The starting design is an antibody Fv, a heavy-chain and a light-chain variable domain, directed at a DUF3888 domain-containing protein from Clostridium.

Target sequence: MMLLRPTIQQGVDDYYKRYFTETPGVGSGPVEILDIRKDSNGGYDITVNVLPYYGPHNSVGKDQMLLYVTENSTEIKSFQHLESYEIYGSYQDYIIQWPPS

Starting design: VH: EVQLVESGGSVVQPGRALRLSCAASGITISSQDMYWVRQAPGKGLEWLGVIYRNDDSTYYADSVKGRFTISRDNSKNTLYLQMNSLRIEDTAVYYCAKRRVRRPGQPHWSDVWGQGTTVTVSS VL: QSVLTQPRSVSGSPGQSVTISCTGTSSDVGYSKRFSWYQQHPGKAPKFMIYDVSPSSSGVPDRFSGSKSGNTASLIISGLQAEDEADYYCSSYTSDDELVFGGGTQLTVL

Computed backbone of the complex, before any changes:
Amino acid sequence: MMLLRPTIQQGVDDYYKRYFTETPGVGSGPVEILDIRKDSNGGYDITVNVLPYYGPHNSVGKDQMLLYVTENSTEIKSFQHLESYEIYGSYQDYIIQWPPS
Amino acid sequence: EVQLVESGGSVVQPGRALRLSCAASGITISSQDMYWVRQAPGKGLEWLGVIYRNDDSTYYADSVKGRFTISRDNSKNTLYLQMNSLRIEDTAVYYCAKRRVRRPGQPHWSDVWGQGTTVTVSS
Amino acid sequence: QSVLTQPRSVSGSPGQSVTISCTGTSSDVGYSKRFSWYQQHPGKAPKFMIYDVSPSSSGVPDRFSGSKSGNTASLIISGLQAEDEADYYCSSYTSDDELVFGGGTQLTVL
Repeated sequence: MMLLRPTIQQGVDDYYKRYFTETPGVGSGPVEILDIRKDSNGGYDITVNVLPYYGPHNSVGKDQMLLYVTENSTEIKSFQHLESYEIYGSYQDYIIQWPPS
Repeated sequence: EVQLVESGGSVVQPGRALRLSCAASGITISSQDMYWVRQAPGKGLEWLGVIYRNDDSTYYADSVKGRFTISRDNSKNTLYLQMNSLRIEDTAVYYCAKRRVRRPGQPHWSDVWGQGTTVTVSS
Repeated sequence: QSVLTQPRSVSGSPGQSVTISCTGTSSDVGYSKRFSWYQQHPGKAPKFMIYDVSPSSSGVPDRFSGSKSGNTASLIISGLQAEDEADYYCSSYTSDDELVFGGGTQLTVL
């Protein structure tokens, strides 16, 4: 799990940089593993849900990623934005535009 | 199909305690920021506090801080408001609600409120 | 007192347009830059009508719209109908994540 977090954070940054002036963090927040499958090449396809956030409480979205993991690499095969959550407080100033509906 | 149903409102004397429930269907309550709002007779809406999905931490309006506690029971998919040291000014209809959400492919933000439960504090 | 100020009442005739104002009274509310509007009929829970100042919310007729200038948001109801007679509340978040409501405006359809 900890080995995947930098790659997960990169996926979040790549998605949200068009929408928010500061991208939300994954940090030590919850990561839900939905599926793990070994492929014929000895790699693993791992599907996760993550809740990127600002500060201690403001989750901004729910996002699903398909990660491909080998002994030597971790990469993102797909990213799907599932939900946007209302942003509050001073974090509202980060919004350039909401992710598309 | 998402529904929130409040219950537990009654008539109580000042200084007593009461616990309100908010039963959810069509959503998993642990995946939501949930909050309580009240409305005194003939008055406007007053936000009371929130419980956050990430860490179950809470934050309260000054008018109820120290007297009211928000919690939830994930096995029953139910949100609670524990009200202690009730005062006459706590007389109101109490609503539970969830933080607004928007999904791709939907043009509008989703908003869900319960129908309310009535608390009357009188001697 | 409420940090969002609304008129106590407004009225209009069927087919006319009415505007309900909501003014933030402190810099804390100004951080929001986004106002919401709720409709409440007697005995009912509030209904979410407008998020932000531009488009109508889910299930809301197109005759409801919002605008904002400075710290004042406006709910605009065109083509007024009898069913629009209700109480209307604006709301915004403070920087401390409190959801604050205006005092409410009673709309009467004459």

Residues are numbered sequentially along each chain, not by an antibody numbering scheme. All structures and binding outcomes here are computed estimates, and none has been measured.

Heavy-chain CDR-H3 lies along a target strand and the loop that follows it. Its R100 and R102 pair backbone to backbone with target E86 and S84, while R100 and R103 form salt bridges with target E86 and E83. CDR-H2 meets target H57, S59, Y85 and Y88, and the light chain touches target E86, Y88, I95 and W98. Each trial is compared with the parent sequence, the best design up to that point.

## Trial 1: light-chain S32N

Light-chain S32, in CDR-L1, only grazes target Q92. Per the model, binding after S32N moves neither appreciably up nor down, and the parent sequence stays. The asparagine brushes target D93 instead. One marginal polar contact replaces another, which probably explains the indifference.

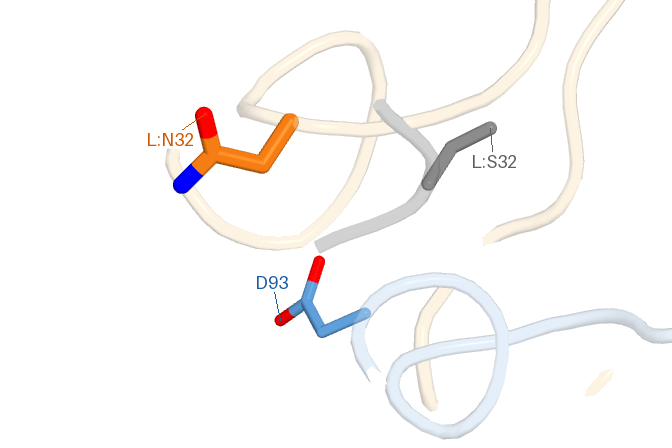
Light-chain S32N near target D93, with the old binder laid onto the new pose, the old side chain in gray, the new one in orange and the target in blue. Dashes in these pictures mark polar contacts in a single prediction; the description keeps to bonds found in a majority of the models.

## Trial 2: heavy-chain Q32Y

Heavy-chain Q32, in CDR-H1, has no steady contact with the target. With Q32Y, the predicted affinity rises, and the mutation is carried forward. The tyrosine packs against target Y85, and heavy-chain R53 gains contact with target L51. An aromatic ring seems to make use of a surface that the flexible glutamine leaves unused.

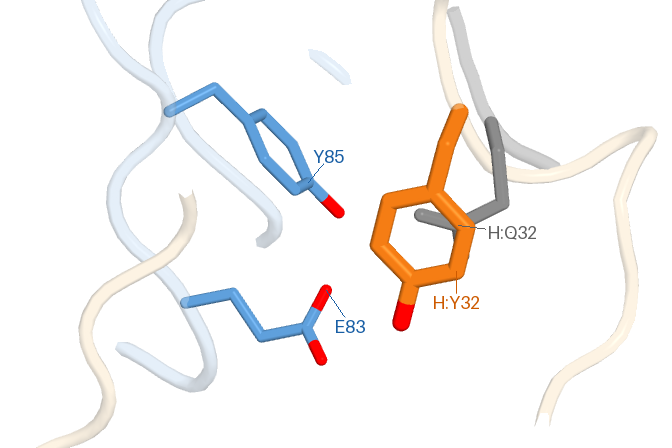
Heavy-chain Q32Y with target E83 and Y85.

## Trial 3: heavy-chain R102W

Heavy-chain R102, in CDR-H3, pairs with the backbone of target S84, hydrogen-bonds to the backbone of P99 and lies against S101. The R102W change is predicted to hurt binding and is dropped.

Tryptophan keeps those hydrogen bonds and packs on target S84 and W98, and heavy-chain P104 and G105 gain contacts near the target's C-terminus. However, heavy-chain R103 stops packing on target E83, and heavy-chain W109 loses target S84 and Y85. The bulky ring may unsettle the rest of the loop.

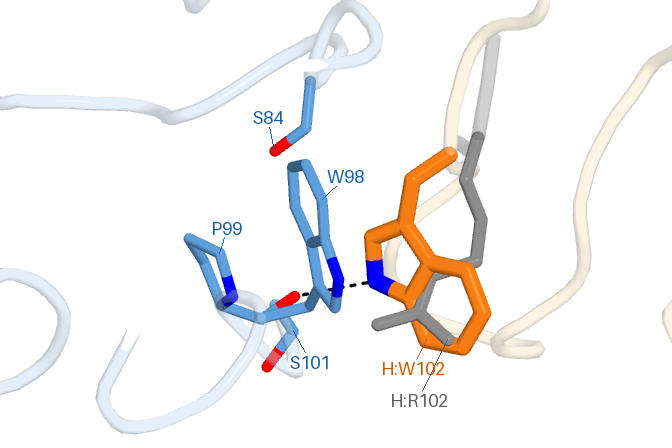
Heavy-chain R102W with target S84, W98, P99 and S101.

## Trial 4: heavy-chain Y52F

Heavy-chain Y52, in CDR-H2, rests against target H57 and Y88, and Y52F removes only its hydroxyl. The modelled hold on the target loosens, so tyrosine stays. Phenylalanine touches the same residues, while heavy-chain N54 gains target H57 and light-chain Y51 loses target E86. These contacts do not clearly explain the decline.

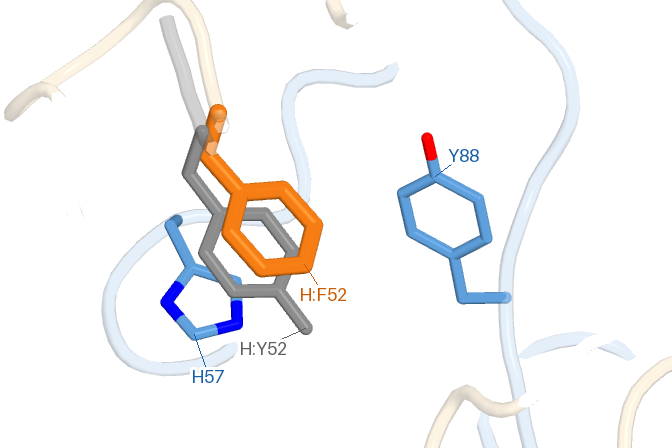
Heavy-chain Y52F with target H57 and Y88.

## Trial 5: light-chain S32N

S32N is now tried on the parent sequence carrying heavy-chain Y32, where the light-chain serine still skims target Q92. Predicted affinity is essentially unaltered, and the mutation is not kept. Asparagine sits at the fringe of target Q92 and D93, apparently too peripheral to matter.

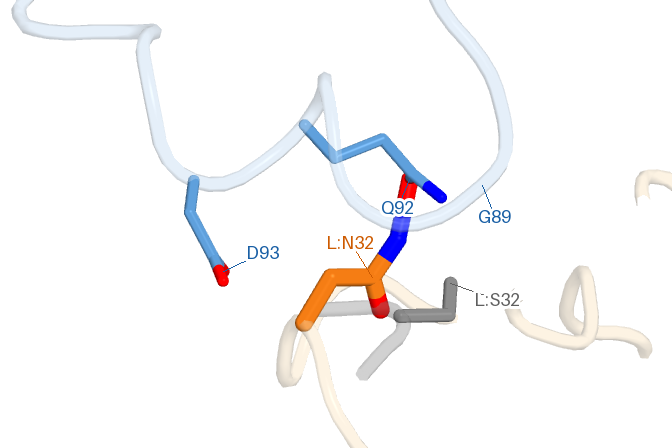
Light-chain S32N with target G89, Q92 and D93.

## Trial 6: light-chain R34L

In the current parent sequence, light-chain R34 of CDR-L1 packs against Q92 on a target helix. Per the model, binding after R34L moves downward, and arginine stays. Leucine keeps that packing and adds a backbone hydrogen bond to target Q92. Elsewhere, heavy-chain S57 loses its hydrogen bond to target H57, and heavy-chain V101 loses target E83. The local gain may come at the price of a small shift across the interface.

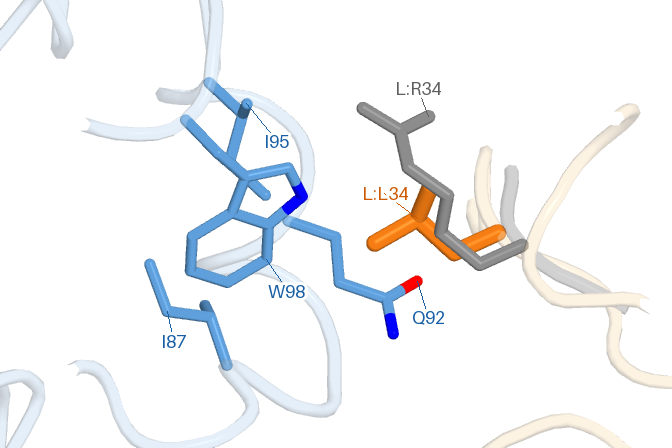
Light-chain R34L with target I87, Q92, I95 and W98.

## Trial 7: heavy-chain Y32H and light-chain S95G

Heavy-chain Y32 packs on target Y85, while light-chain S95, in CDR-L3, lightly touches target G89 and S90. With Y32H/S95G, the computed affinity falls, and neither mutation is kept. Histidine makes no steady target contact, and glycine only brushes target G89. Losing the tyrosine packing is a plausible cause, but the two mutations are not tested separately.

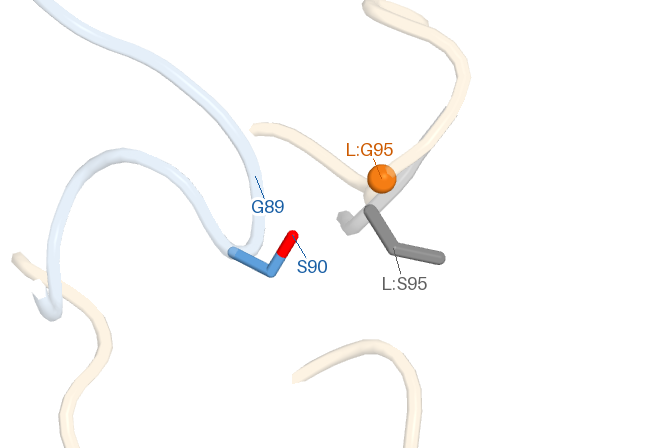
Light-chain S95G with target G89 and S90.

## Trial 8: heavy-chain R53P

Heavy-chain R53, in CDR-H2, packs on target L51 and Y85 and hydrogen-bonds to Y85. The R53P change is predicted to help binding and joins the parent sequence.

Proline retains only target L51, but CDR-H1 engages more closely: heavy-chain S31 hydrogen-bonds to target K62 and Y85, and heavy-chain Y32 packs on target E83. In exchange, heavy-chain S57 loses its bond to target H57, and heavy-chain R99 and light-chain Y93 lose contacts with target E86. A compact, uncharged residue may let the neighbouring loop settle, and proline may also stiffen CDR-H2.

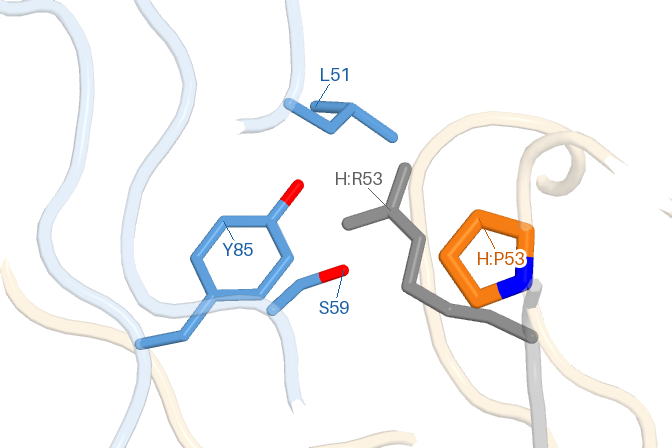
Heavy-chain R53P with target L51, S59 and Y85.

## Trial 9: heavy-chain R100N

Heavy-chain R100, in CDR-H3, engages target E86 through backbone pairing, packing and a salt bridge. With R100N, the predicted hold on the target loosens sharply, so arginine stays. Asparagine keeps the pairing and packing but offers only a neutral hydrogen bond in place of the salt bridge. Heavy-chain R99 and R102 and light-chain R34 also lose contacts. The charge pair appears to anchor the loop.

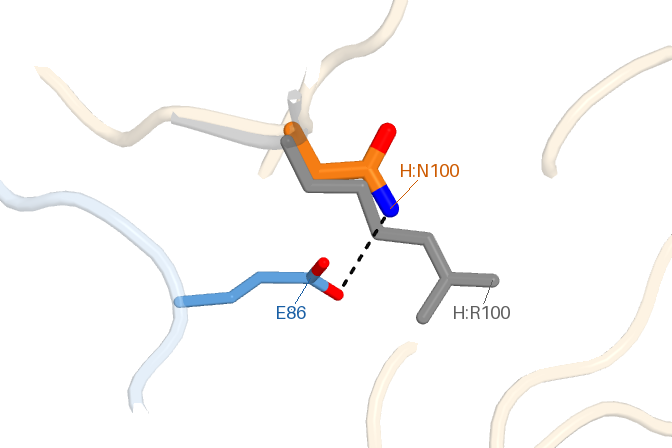
Heavy-chain R100N with target E86.

## Trial 10: heavy-chain R102W

R102W is tried with heavy-chain P53 in place, where R102 pairs with the backbone of target S84 and lies against S101. Predicted affinity is compromised, and the mutation is dropped. Tryptophan keeps only the backbone pairing. Light-chain D97 takes over from heavy-chain R99 in bonding to target N58, and heavy-chain W109 again loses target S84. That repeated loss suggests the large ring crowds the loop.

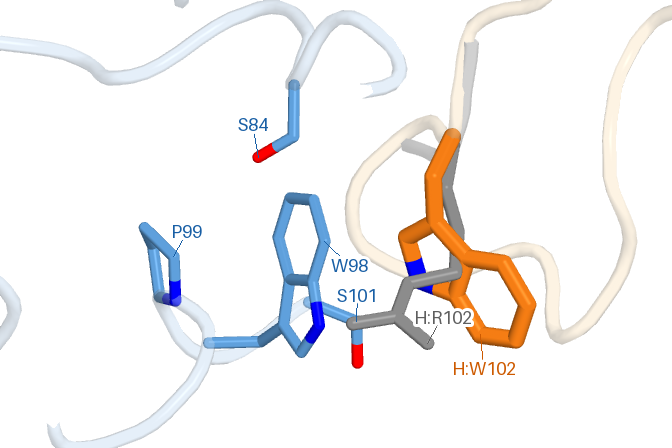
Heavy-chain R102W with target S84, W98, P99 and S101.

## Trial 11: heavy-chain Y52F and light-chain S32N

Heavy-chain Y52 now packs on target H57, and light-chain S32 grazes target Q92. Per the model, binding after Y52F/S32N moves downward, and the parent sequence stands. Phenylalanine keeps target H57, asparagine has no steady contact, and light-chain Y31 loses target S90. The earlier single mutations point to Y52F as the likelier cause, though the hydroxyl's role remains unclear.

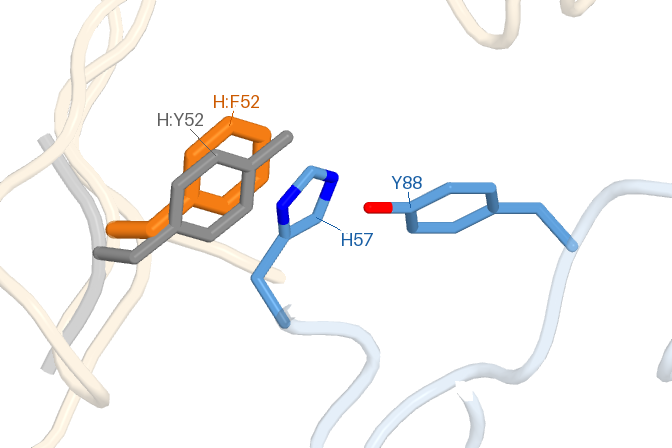
Heavy-chain Y52F with target H57 and Y88.

## Trial 12: light-chain Y93R

Light-chain Y93, in CDR-L3, packs against target Y88. With Y93R, the predicted affinity falls steeply, and tyrosine stays. Arginine still reaches target Y88, so the contacts alone do not explain the loss. A flexible, charged side chain may be a poor substitute for a flat ring, and it gains no salt bridge with nearby target E86.

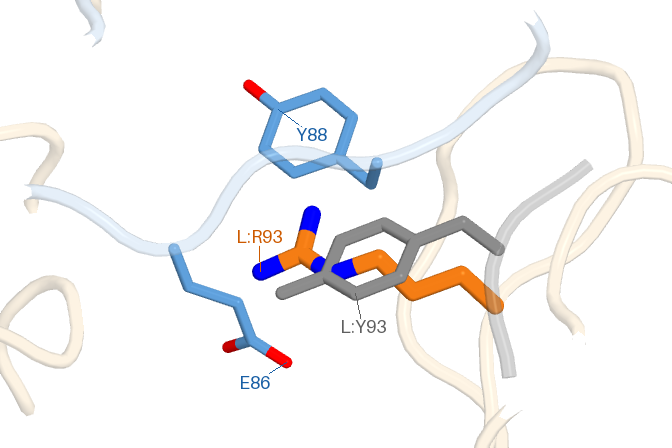
Light-chain Y93R with target E86 and Y88.

## Trial 13: heavy-chain Y32D

Heavy-chain Y32 now packs on target E83 and Y85 and hydrogen-bonds to E83. The Y32D change is predicted to hurt binding severely and is dropped. Aspartate still touches target Y85 but loses E83, and the contacts around target E86 reshuffle. The likely problem is that it removes the ring while placing a negative charge near a glutamate.

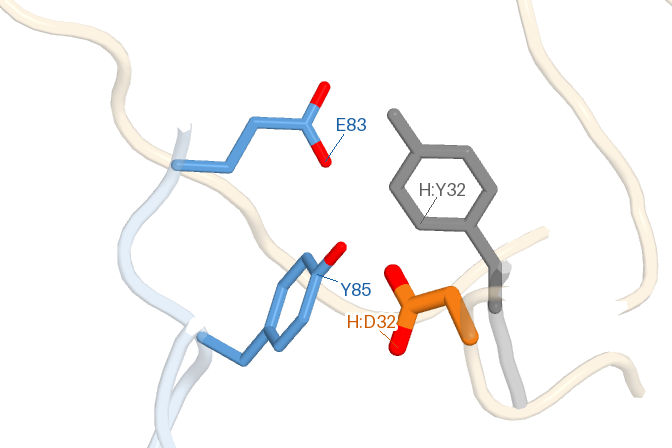
Heavy-chain Y32D with target E83 and Y85.

## Trial 14: light-chain Y93V

Y93V puts a small, branched side chain where light-chain Y93 meets target Y88. The modelled hold loosens, though less than with arginine, and tyrosine stays. Valine also packs on target Y88. Together, the two substitutions suggest that touching this residue is not enough, and that the aromatic shape matters.

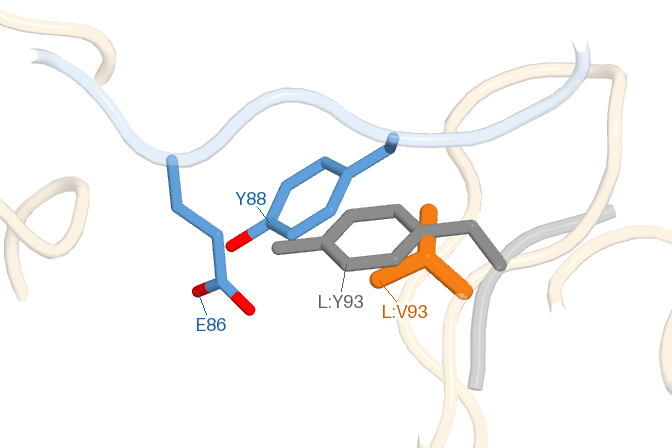
Light-chain Y93V with target E86 and Y88.

## Trial 15: heavy-chain S57L/R103F

Heavy-chain S57, in CDR-H2, is now only in glancing contact with target H57. Heavy-chain R103, in CDR-H3, packs on target E83 and forms a salt bridge with it. Predicted affinity for S57L/R103F is improved, and both mutations are carried forward.

Leucine packs on target H57, and phenylalanine lies against target E83. The salt bridge is gone, as are hydrogen bonds from heavy-chain S31 and R99. Added nonpolar packing may outweigh these losses, but neither mutation can be credited alone.

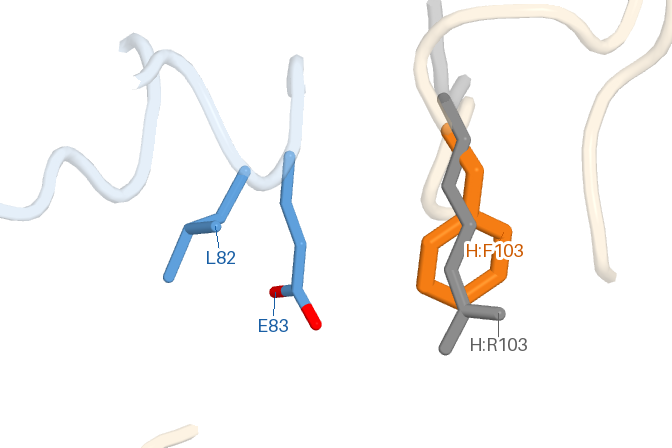
Heavy-chain R103F with target L82 and E83.

## Trial 16: heavy-chain F103R and light-chain K33Y

Heavy-chain F103 rests on target E83, while light-chain K33, in CDR-L1, has no steady target contact. Per the model, binding after F103R/K33Y moves downward, and neither is kept. The salt bridge to target E83 returns, along with the hydrogen bonds of heavy-chain S31, and the new tyrosine skims target G89 and Q92. The result fits a preference for phenylalanine at heavy-chain position 103, but K33Y could also be responsible.

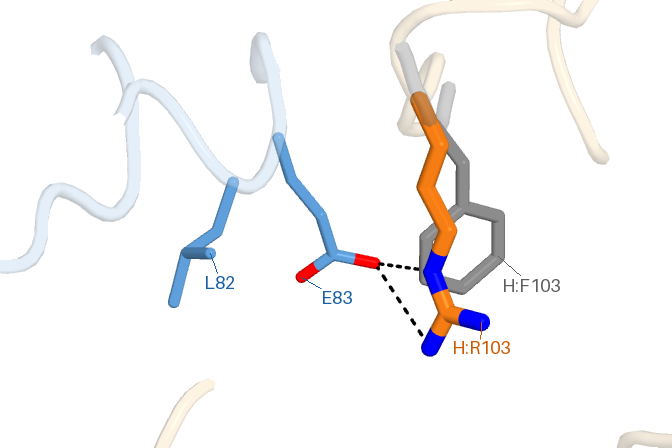
Heavy-chain F103R with target L82 and E83.

## Trial 17: heavy-chain P53R and light-chain D97M

Heavy-chain P53 packs on target L51, and light-chain D97, in CDR-L3, on target Y88. With P53R/D97M, the computed affinity falls, and the parent sequence stands.

Methionine spreads over target H57, N58 and Y88, and light-chain K33 gains a salt bridge with target D93. Arginine regains target Y85 but sits near the like charge of target K62. Heavy-chain Y32 loses target Y85, and heavy-chain N54 and Y59 lose target H57. Repulsion and crowding from arginine would agree with trial 8, although the effect of D97M is not isolated.

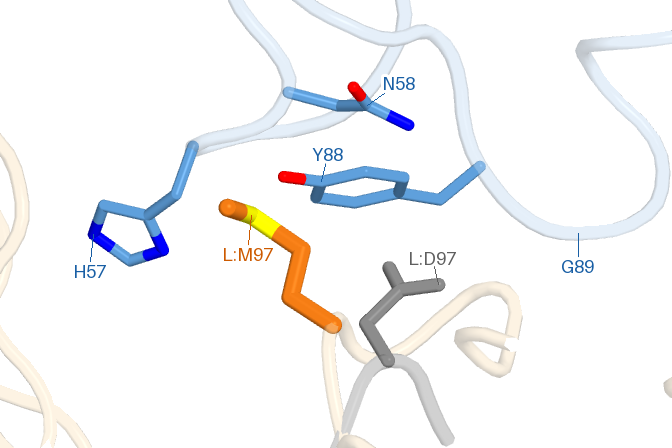
Light-chain D97M with target H57, N58, Y88 and G89.

## The final design

The best design carries heavy-chain Q32Y/R53P/S57L/R103F and an unchanged light chain. It is predicted to bind far better than the starting design, and its interface is modelled with confidence.

Final design: VH: EVQLVESGGSVVQPGRALRLSCAASGITISSYDMYWVRQAPGKGLEWLGVIYPNDDLTYYADSVKGRFTISRDNSKNTLYLQMNSLRIEDTAVYYCAKRRVRFPGQPHWSDVWGQGTTVTVSS VL: QSVLTQPRSVSGSPGQSVTISCTGTSSDVGYSKRFSWYQQHPGKAPKFMIYDVSPSSSGVPDRFSGSKSGNTASLIISGLQAEDEADYYCSSYTSDDELVFGGGTQLTVL

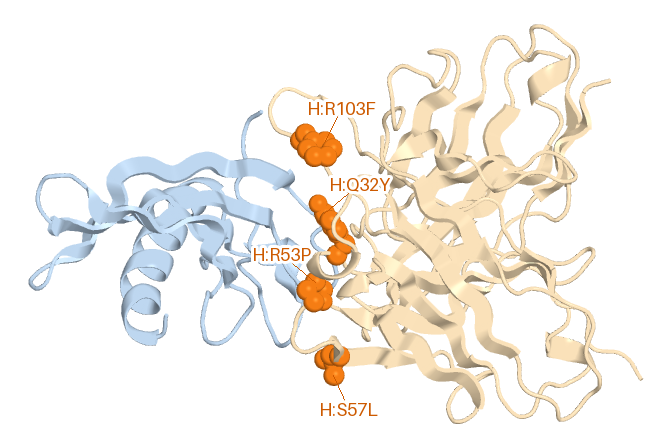
The whole final complex, with the target in pale blue, the binder in pale orange and the side chains that differ from the start as orange spheres.

## What this target wants

The predictions favor a CDR-H3 that runs along target H81 to E86. Heavy-chain R100 supplies a positive charge for target E86, R102 pairs with the backbone of target S84, and V101, P104 and W109 provide packing. The salt bridge to target E83, by contrast, appears dispensable.

Around this core, they favor tyrosine at heavy-chain 32 against target E83 and Y85, at heavy-chain 52 against target H57, and at light-chain 93 against target Y88. Compact proline suits heavy-chain 53, beside target L51 and near K62. Heavy-chain L57 and F103 are favored as a pair, adding nonpolar surface against target H57 and E83.

The predictions argue against neutralizing heavy-chain R100, an acidic residue at heavy-chain 32, arginine at heavy-chain 53, phenylalanine at heavy-chain 52 and tryptophan at heavy-chain 102. They also disfavor leucine at light-chain 34 and the loss of the ring at light-chain 93, while serine and asparagine serve about equally at light-chain 32. A new local contact is worth judging by what the rest of the interface gives up for it.